Mutating a minibinder against pyridoxamine 5'-phosphate oxidase

The target is pyridoxamine 5'-phosphate oxidase from Subtercola boreus.

Target sequence: MTDTTTSNSGTSDSGTSDSGSGVEKVAKLIKGFRFAMMTTRSADAKLVARPLTVQDVEFDGDLWFIVARDSHEIAEITADAVVNVSFSSSDTWVSLSGLAEQVDDDAKLKELWNPAVDAWFPNGPEDPNATLVKFVSDSAEYWDTPGGRVATVFSLLKSRVTGTPYDGGENEKVEL

Starting binder: HSESEARRERREEMMEAAKKKYDKNQQAAYNVWDNAVEDPGGKMSPAQKRAGQEQAMQMFVQNQQQHQRLMAEAMAQ

Predicted complex (target, then binder):
Amino acid sequence: MTDTTTSNSGTSDSGTSDSGSGVEKVAKLIKGFRFAMMTTRSADAKLVARPLTVQDVEFDGDLWFIVARDSHEIAEITADAVVNVSFSSSDTWVSLSGLAEQVDDDAKLKELWNPAVDAWFPNGPEDPNATLVKFVSDSAEYWDTPGGRVATVFSLLKSRVTGTPYDGGENEKVEL
Amino acid sequence: HSESEARRERREEMMEAAKKKYDKNQQAAYNVWDNAVEDPGGKMSPAQKRAGQEQAMQMFVQNQQQHQRLMAEAMAQ
Repeated sequence: MTDTTTSNSGTSDSGTSDSGSGVEKVAKLIKGFRFAMMTTRSADAKLVARPLTVQDVEFDGDLWFIVARDSHEIAEITADAVVNVSFSSSDTWVSLSGLAEQVDDDAKLKELWNPAVDAWFPNGPEDPNATLVKFVSDSAEYWDTPGGRVATVFSLLKSRVTGTPYDGGENEKVEL
Repeated sequence: HSESEARRERREEMMEAAKKKYDKNQQAAYNVWDNAVEDPGGKMSPAQKRAGQEQAMQMFVQNQQQHQRLMAEAMAQ
């Protein structure tokens, strides 16, 4: 299988939505990361973060995580769904803002099941403690070198592609 | 000028060294992760695989913390 569209693709997609180019950019930037940091709000109103394993799935605006049902992050996102998911390396940084929710979907859980998860859930995808967290991103900000330190903020909400007054094409470049 | 060229050059050298160290250490964390997941010898128990995966995540976090400290030291020049 050949690589997904490269950075120099001239593909026009203005008719498909404003989120198409932003989603593709984030997908390219986060490709190859094994870990992301998820920040949640704890019961004592602090922002707390932990690493989570990134599933090997093309980013389409959503991220999926397989977690234990009794984990701290499940309790925290249930109390406050607003989260951040971030990726960082020595020359690439991506910050995704959005909402997280626990999802019961046996078919999706089996689809995403992989050897790393087997060690944590020996009973397999039928383990009652295995569950999904779906993260639905609504905006992204990134810094990417060596292409220069250009921070770009844009909306990733799918609803914004319908032309609401809050334009889904609101992409802003922030120089740092 | 408010800062000598020697101090700026030292700061840049420290930042570049920190970057190289961070990249090397993160690759080491990824290698530990991949070994615990792939189990190339086929001999690891589930507990050993979990411990290796936990080790890799701890390394990932510790490497980020060390990188922050080294960058702060560079900026203090």

All structures and effects on binding are computed predictions rather than measurements.

The first variant changes Tyr30 to Asp in the binder's first helix and Phe60 to Trp in its second. The model estimates that the pair boosts binding. Tyr30 lay against the target's Arg34 and Phe35, whereas Asp30 forms a salt bridge with Arg34. The larger ring of Trp60 stays on target Phe35 and Met37 and trades Pro51 for Ala36. Either change could be responsible, and both enter the working design.

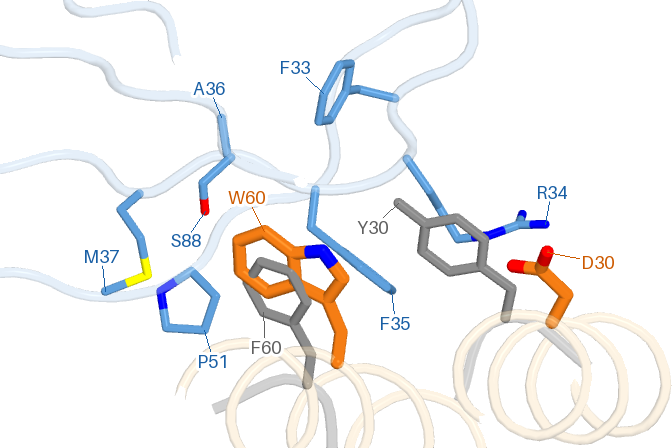
Tyr30 to Asp and Phe60 to Trp, old side chains gray and new ones orange, with target residues including Arg34, Phe35 and Met37 in blue. Only one of the repeated predictions is pictured each time, with dashes for its possible hydrogen bonds; the text follows the consensus of the predictions, so the two can differ.

With Lys49 to Leu and Val61 to Ser, both in the second helix, the binder's predicted hold is weaker. Leu49 still meets target Ala119, but the small, polar Ser61 gives up valine's contact with target Pro51, which may be the cost. Neither is kept.

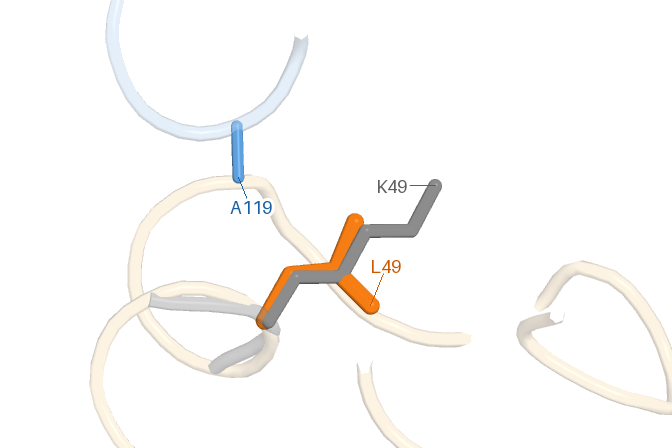
Lys49 to Leu beside target Ala119.

Next to the working design, the Tyr22 to Pro and Arg50 to Lys variant is predicted to bind far worse, and is dropped. Tyr22 rested on target Ser89 and Ser90, while Arg50 hydrogen-bonded to the backbone of target Ala119. The variant cannot be placed reliably, so its contacts are unknown, though losing either interaction could matter and proline may distort the first helix.

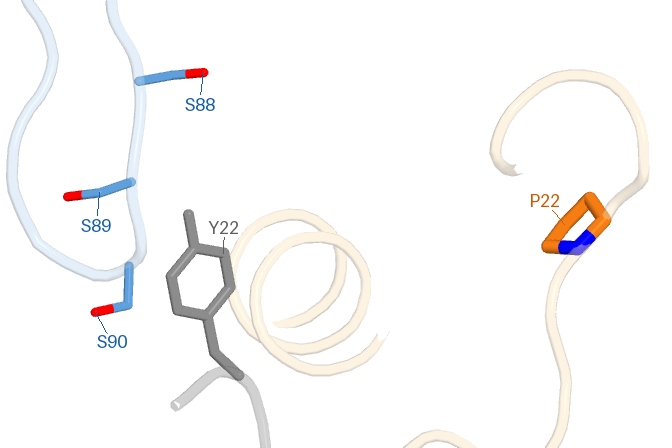
Tyr22 to Pro, overlaid on the earlier pose near target Ser88, Ser89 and Ser90.

For Trp33 to Tyr with Met57 to Tyr, the computed consequence is a large loss of binding. Trp33 spanned target Arg34, Phe35, Thr53 and Ala116, while the smaller tyrosine leaves Phe35 and only grazes the rest. Tyr57 adds a hydrogen bond to target Thr53, apparently too little to compensate. The working design stands.

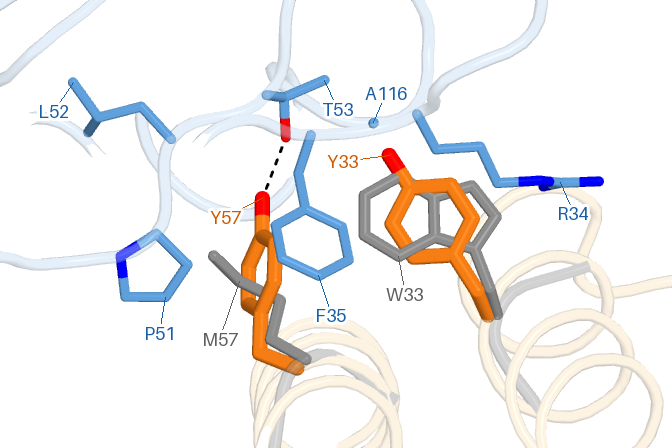
Trp33 to Tyr and Met57 to Tyr among target Arg34, Phe35, Pro51 and Thr53.

If the binder is given Ala56 to Met and Trp60 to Leu, it is expected to bind far worse. Met56 makes fuller contact with target Phe35, but Leu60 no longer reaches target Ala36 or Met37. Extra packing on Phe35 seems a poor substitute for the broad indole, and both mutations are set aside.

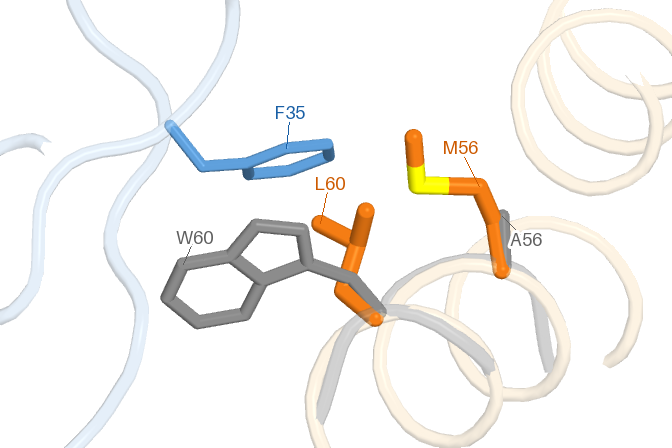
Ala56 to Met and Trp60 to Leu around target Phe35.

The bottom line on Gln53 to Phe with Trp60 to Gln is much poorer predicted binding. Phe53 lies along the target's helix but cannot make glutamine's hydrogen bonds to the Ala116 backbone and Trp120 there. Gln60 retains only target Phe35. Either loss could contribute, and neither mutation stays.

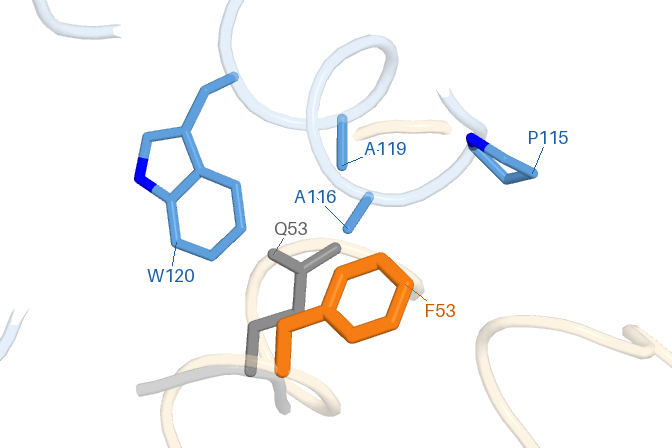
Gln53 to Phe with target Pro115, Ala116, Ala119 and Trp120.

The model estimates that Lys19 to Gly with Trp33 to Val diminishes binding. Glycine removes a hydrogen bond to target Ser90 and a salt bridge to target Asp91, while Val33 merely brushes target Arg34. The first helix thus loses contact at two separate places, and the variant is discarded.

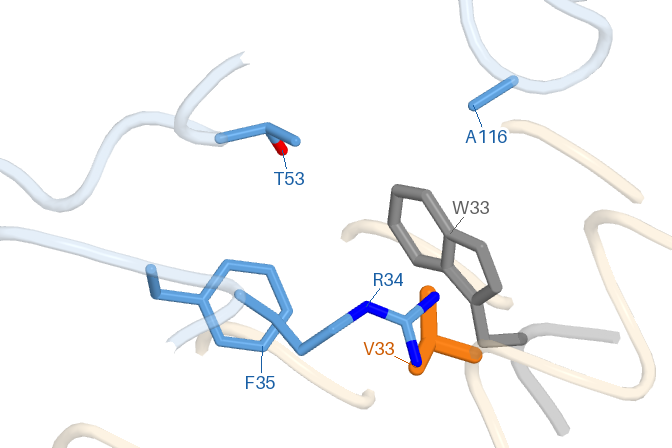
Trp33 to Val facing target Arg34, Phe35, Thr53 and Ala116.

In the Ala56 to Arg and Gln64 to Val variant, the modelled hold is weaker. Arg56 brings positive charge close to target Arg34, whose salt bridge with binder Asp34 disappears. Val64 still touches target Ser88 but lacks the amide that hydrogen-bonded to it. Repulsion and lost polar contacts are both plausible causes, and the pair is dropped.

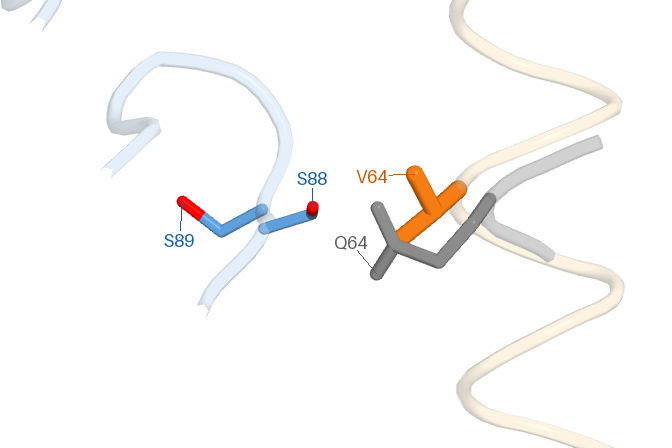
Gln64 to Val beside target Ser88 and Ser89.

Compared with the working design, the Gln53 to Ala and Trp60 to Met variant is predicted to bind worse. Ala53 touches target Trp120 without glutamine's hydrogen bonds, and Met60 reaches only target Phe35. Binder Arg50 also loses its bond to the target backbone. Neither mutation is retained.

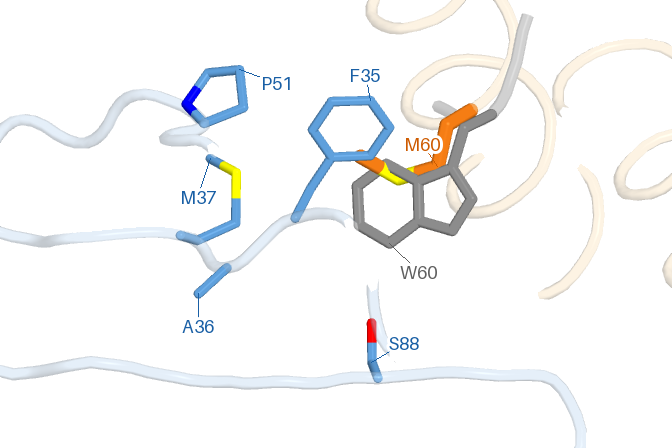
Trp60 to Met with target Phe35, Ala36, Met37, Pro51 and Ser88.

Changing Tyr22 to Gln and Trp33 to Asn brings a large predicted loss in complex formation. No dependable bound arrangement emerges, perhaps because two aromatic surfaces that lay against the target give way to smaller amides. The working design is unchanged.

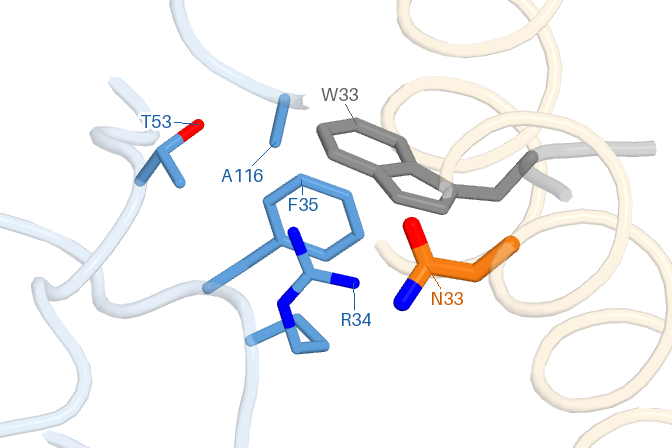
Trp33 to Asn with target Arg34, Phe35, Thr53 and Ala116.

Given Asp23 to Ala and Met57 to Phe, the binder is expected to bind far worse. Asp23 had only a glancing contact with target Ser90, which alanine lacks. Phe57 stays on target Phe35 and Pro51, but the binder shifts and its Lys19 loses the salt bridge to target Asp91. As with tyrosine, an aromatic ring may be too bulky at position 57. Both are left out.

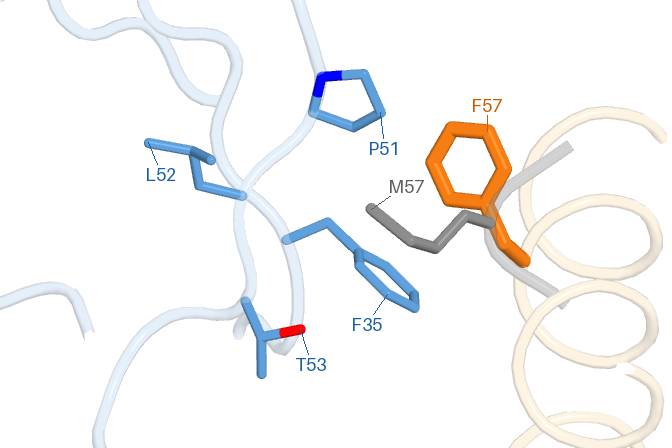
Met57 to Phe near target Phe35, Pro51, Leu52 and Thr53.

The verdict on Lys49 to Arg with Glu54 to Gln is that predicted binding is about the same. Arg49 still meets target Ala119 and Gln54 still meets target Trp120, suggesting that position 54 needs no negative charge. The working design keeps lysine and glutamate.

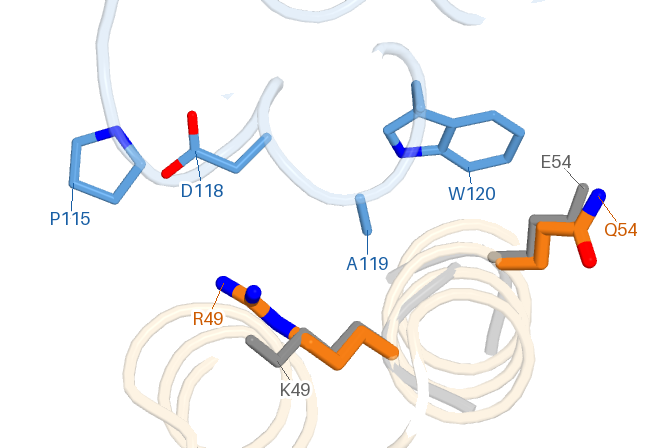
Lys49 to Arg and Glu54 to Gln near target Ala119 and Trp120.

The model estimates that Asp30 to Glu with Glu54 to Thr leaves binding essentially unchanged, and neither is adopted. Glu30 loses the salt bridge to target Arg34, and Thr54 scarcely reaches target Trp120. That bridge therefore looks dispensable, possibly because binder Asp34 also pairs with the same arginine.

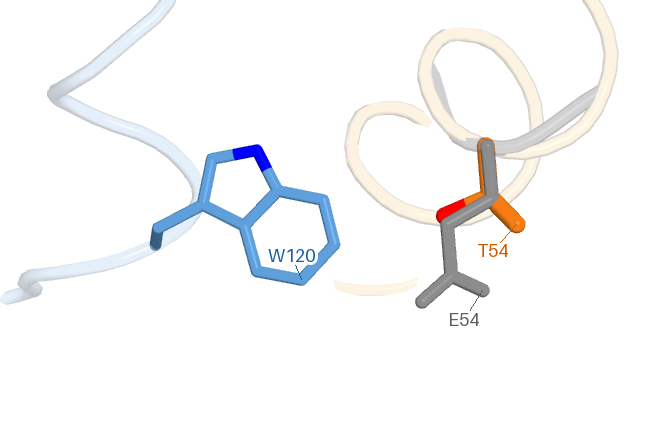
Glu54 to Thr beside target Trp120.

In the Met57 to Pro and Gln64 to Asn variant, the predicted hold is stronger. Pro57 keeps target Phe35 and Pro51 while releasing Leu52, and the shorter Asn64 preserves the hydrogen bonds to target Ser88. Binder Gln53, Ala56 and Trp60 gain packing against target Trp120, Phe35 and Pro51, respectively. Proline usually strains a helix, but here the more compact residues may let the second helix settle closer. Their separate shares are unknown, and both join the working design.

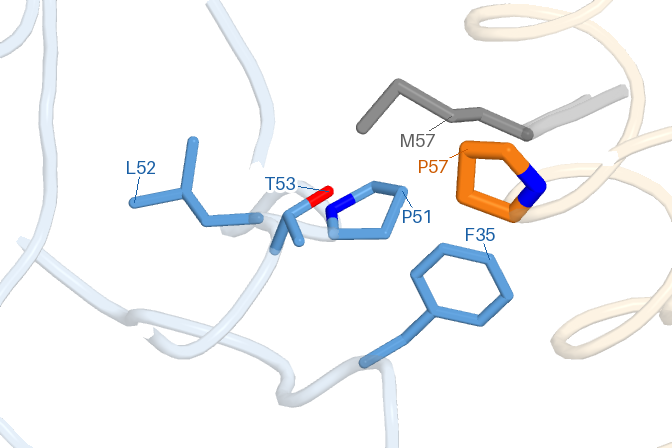
Met57 to Pro near target Phe35, Pro51, Leu52 and Thr53.

Next to this working design, the Lys19 to Arg and Val37 to Met variant is predicted to bind worse. Arg19 keeps the charge but loses the hydrogen bond to target Ser90. Met37 touches target Pro115 and Ala116 just as valine did, so its extra length finds no new partner. Neither is carried forward.

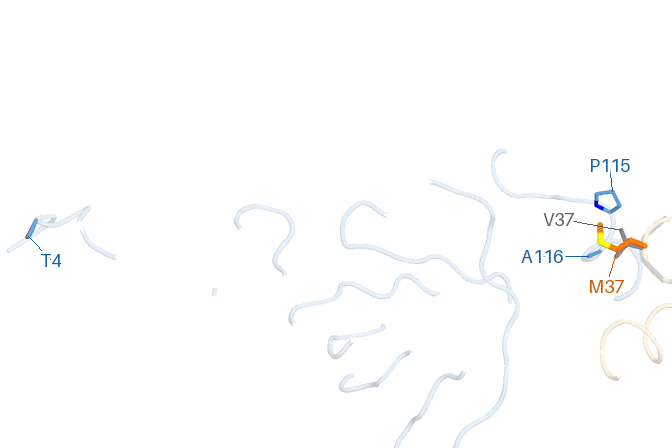
Val37 to Met beside target Pro115 and Ala116.

For Arg50 to Leu with Trp60 to Thr, the computed result is a large loss of binding. Leu50 stays on target Trp120 but cannot hydrogen-bond to the Ala119 backbone. Trp60 by now covers target Phe35, Ala36, Met37 and Pro51 and bonds to the Ser88 backbone, and threonine keeps only Phe35. The variant is discarded.

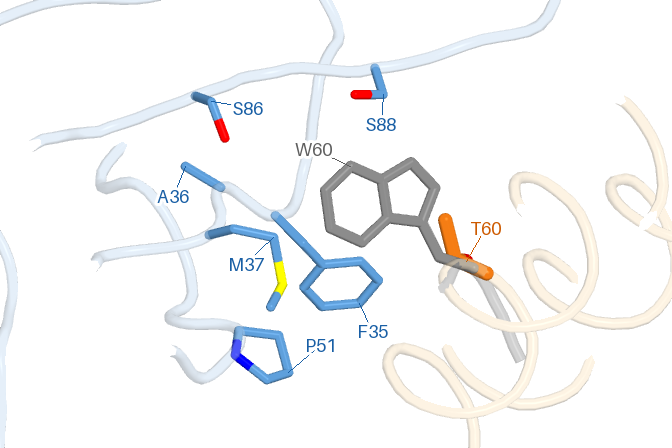
Trp60 to Thr with target Phe35, Ala36, Met37, Pro51 and Ser88.

If the binder takes Tyr22 to Glu and Lys49 to Tyr, it is expected to bind far worse, and neither is kept. The old residues touched target Ser89 and Ser90, and Ala119, respectively, but the new complex is too uncertain for contacts to explain the result. Every variant replacing Tyr22 ends this way, which implicates the tyrosine, although it is never changed alone.

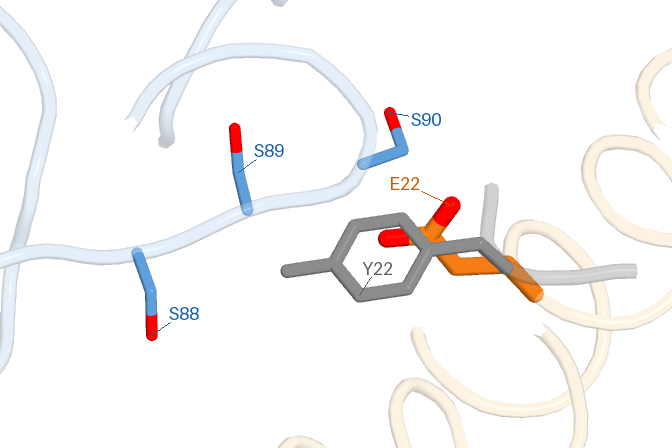
Tyr22 to Glu, overlaid on the earlier pose near target Ser88, Ser89 and Ser90.

The best design carries Tyr30 to Asp, Met57 to Pro, Trp in place of Phe60, and Gln64 to Asn. It is predicted to bind far better than the starting binder, with a confidently modelled interface.

Final binder: HSESEARRERREEMMEAAKKKYDKNQQAADNVWDNAVEDPGGKMSPAQKRAGQEQAPQMWVQNNQQHQRLMAEAMAQ

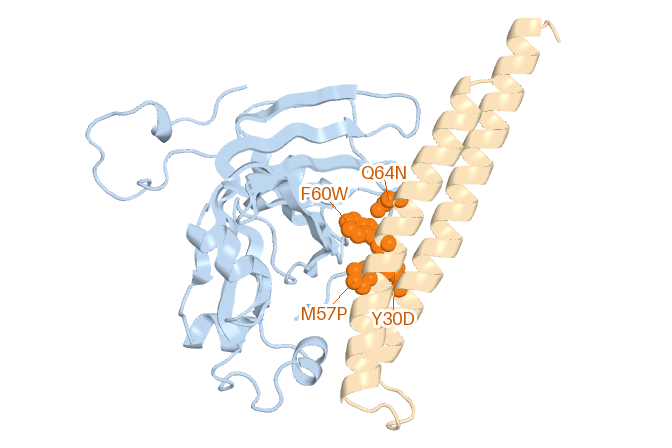
The final complex, target pale blue and binder pale orange, with side chains that differ from the start as orange spheres.

The predictions favor broad aromatic side chains at binder positions 33 and 60, where tryptophans cover target Phe35 and its neighbors, and tyrosine at 22 against target Ser89 and Ser90. Along the second helix they favor compact residues at 56 and 57, valine at 61, and hydrogen-bonding side chains: Arg50 and Gln53 for the target's helix, and Asn64 for its Ser88. Binder Lys19 suits target Ser90, and an acidic partner suits target Arg34, while binder positions 30 and 54 tolerate some change. Because mutations come in pairs, each preference is an inference. The changes to avoid, by these predictions, are shrinking either tryptophan, replacing Tyr22, putting an aromatic ring at 57, stripping the second helix of its hydrogen bonds to the target, and placing positive charge beside target Arg34.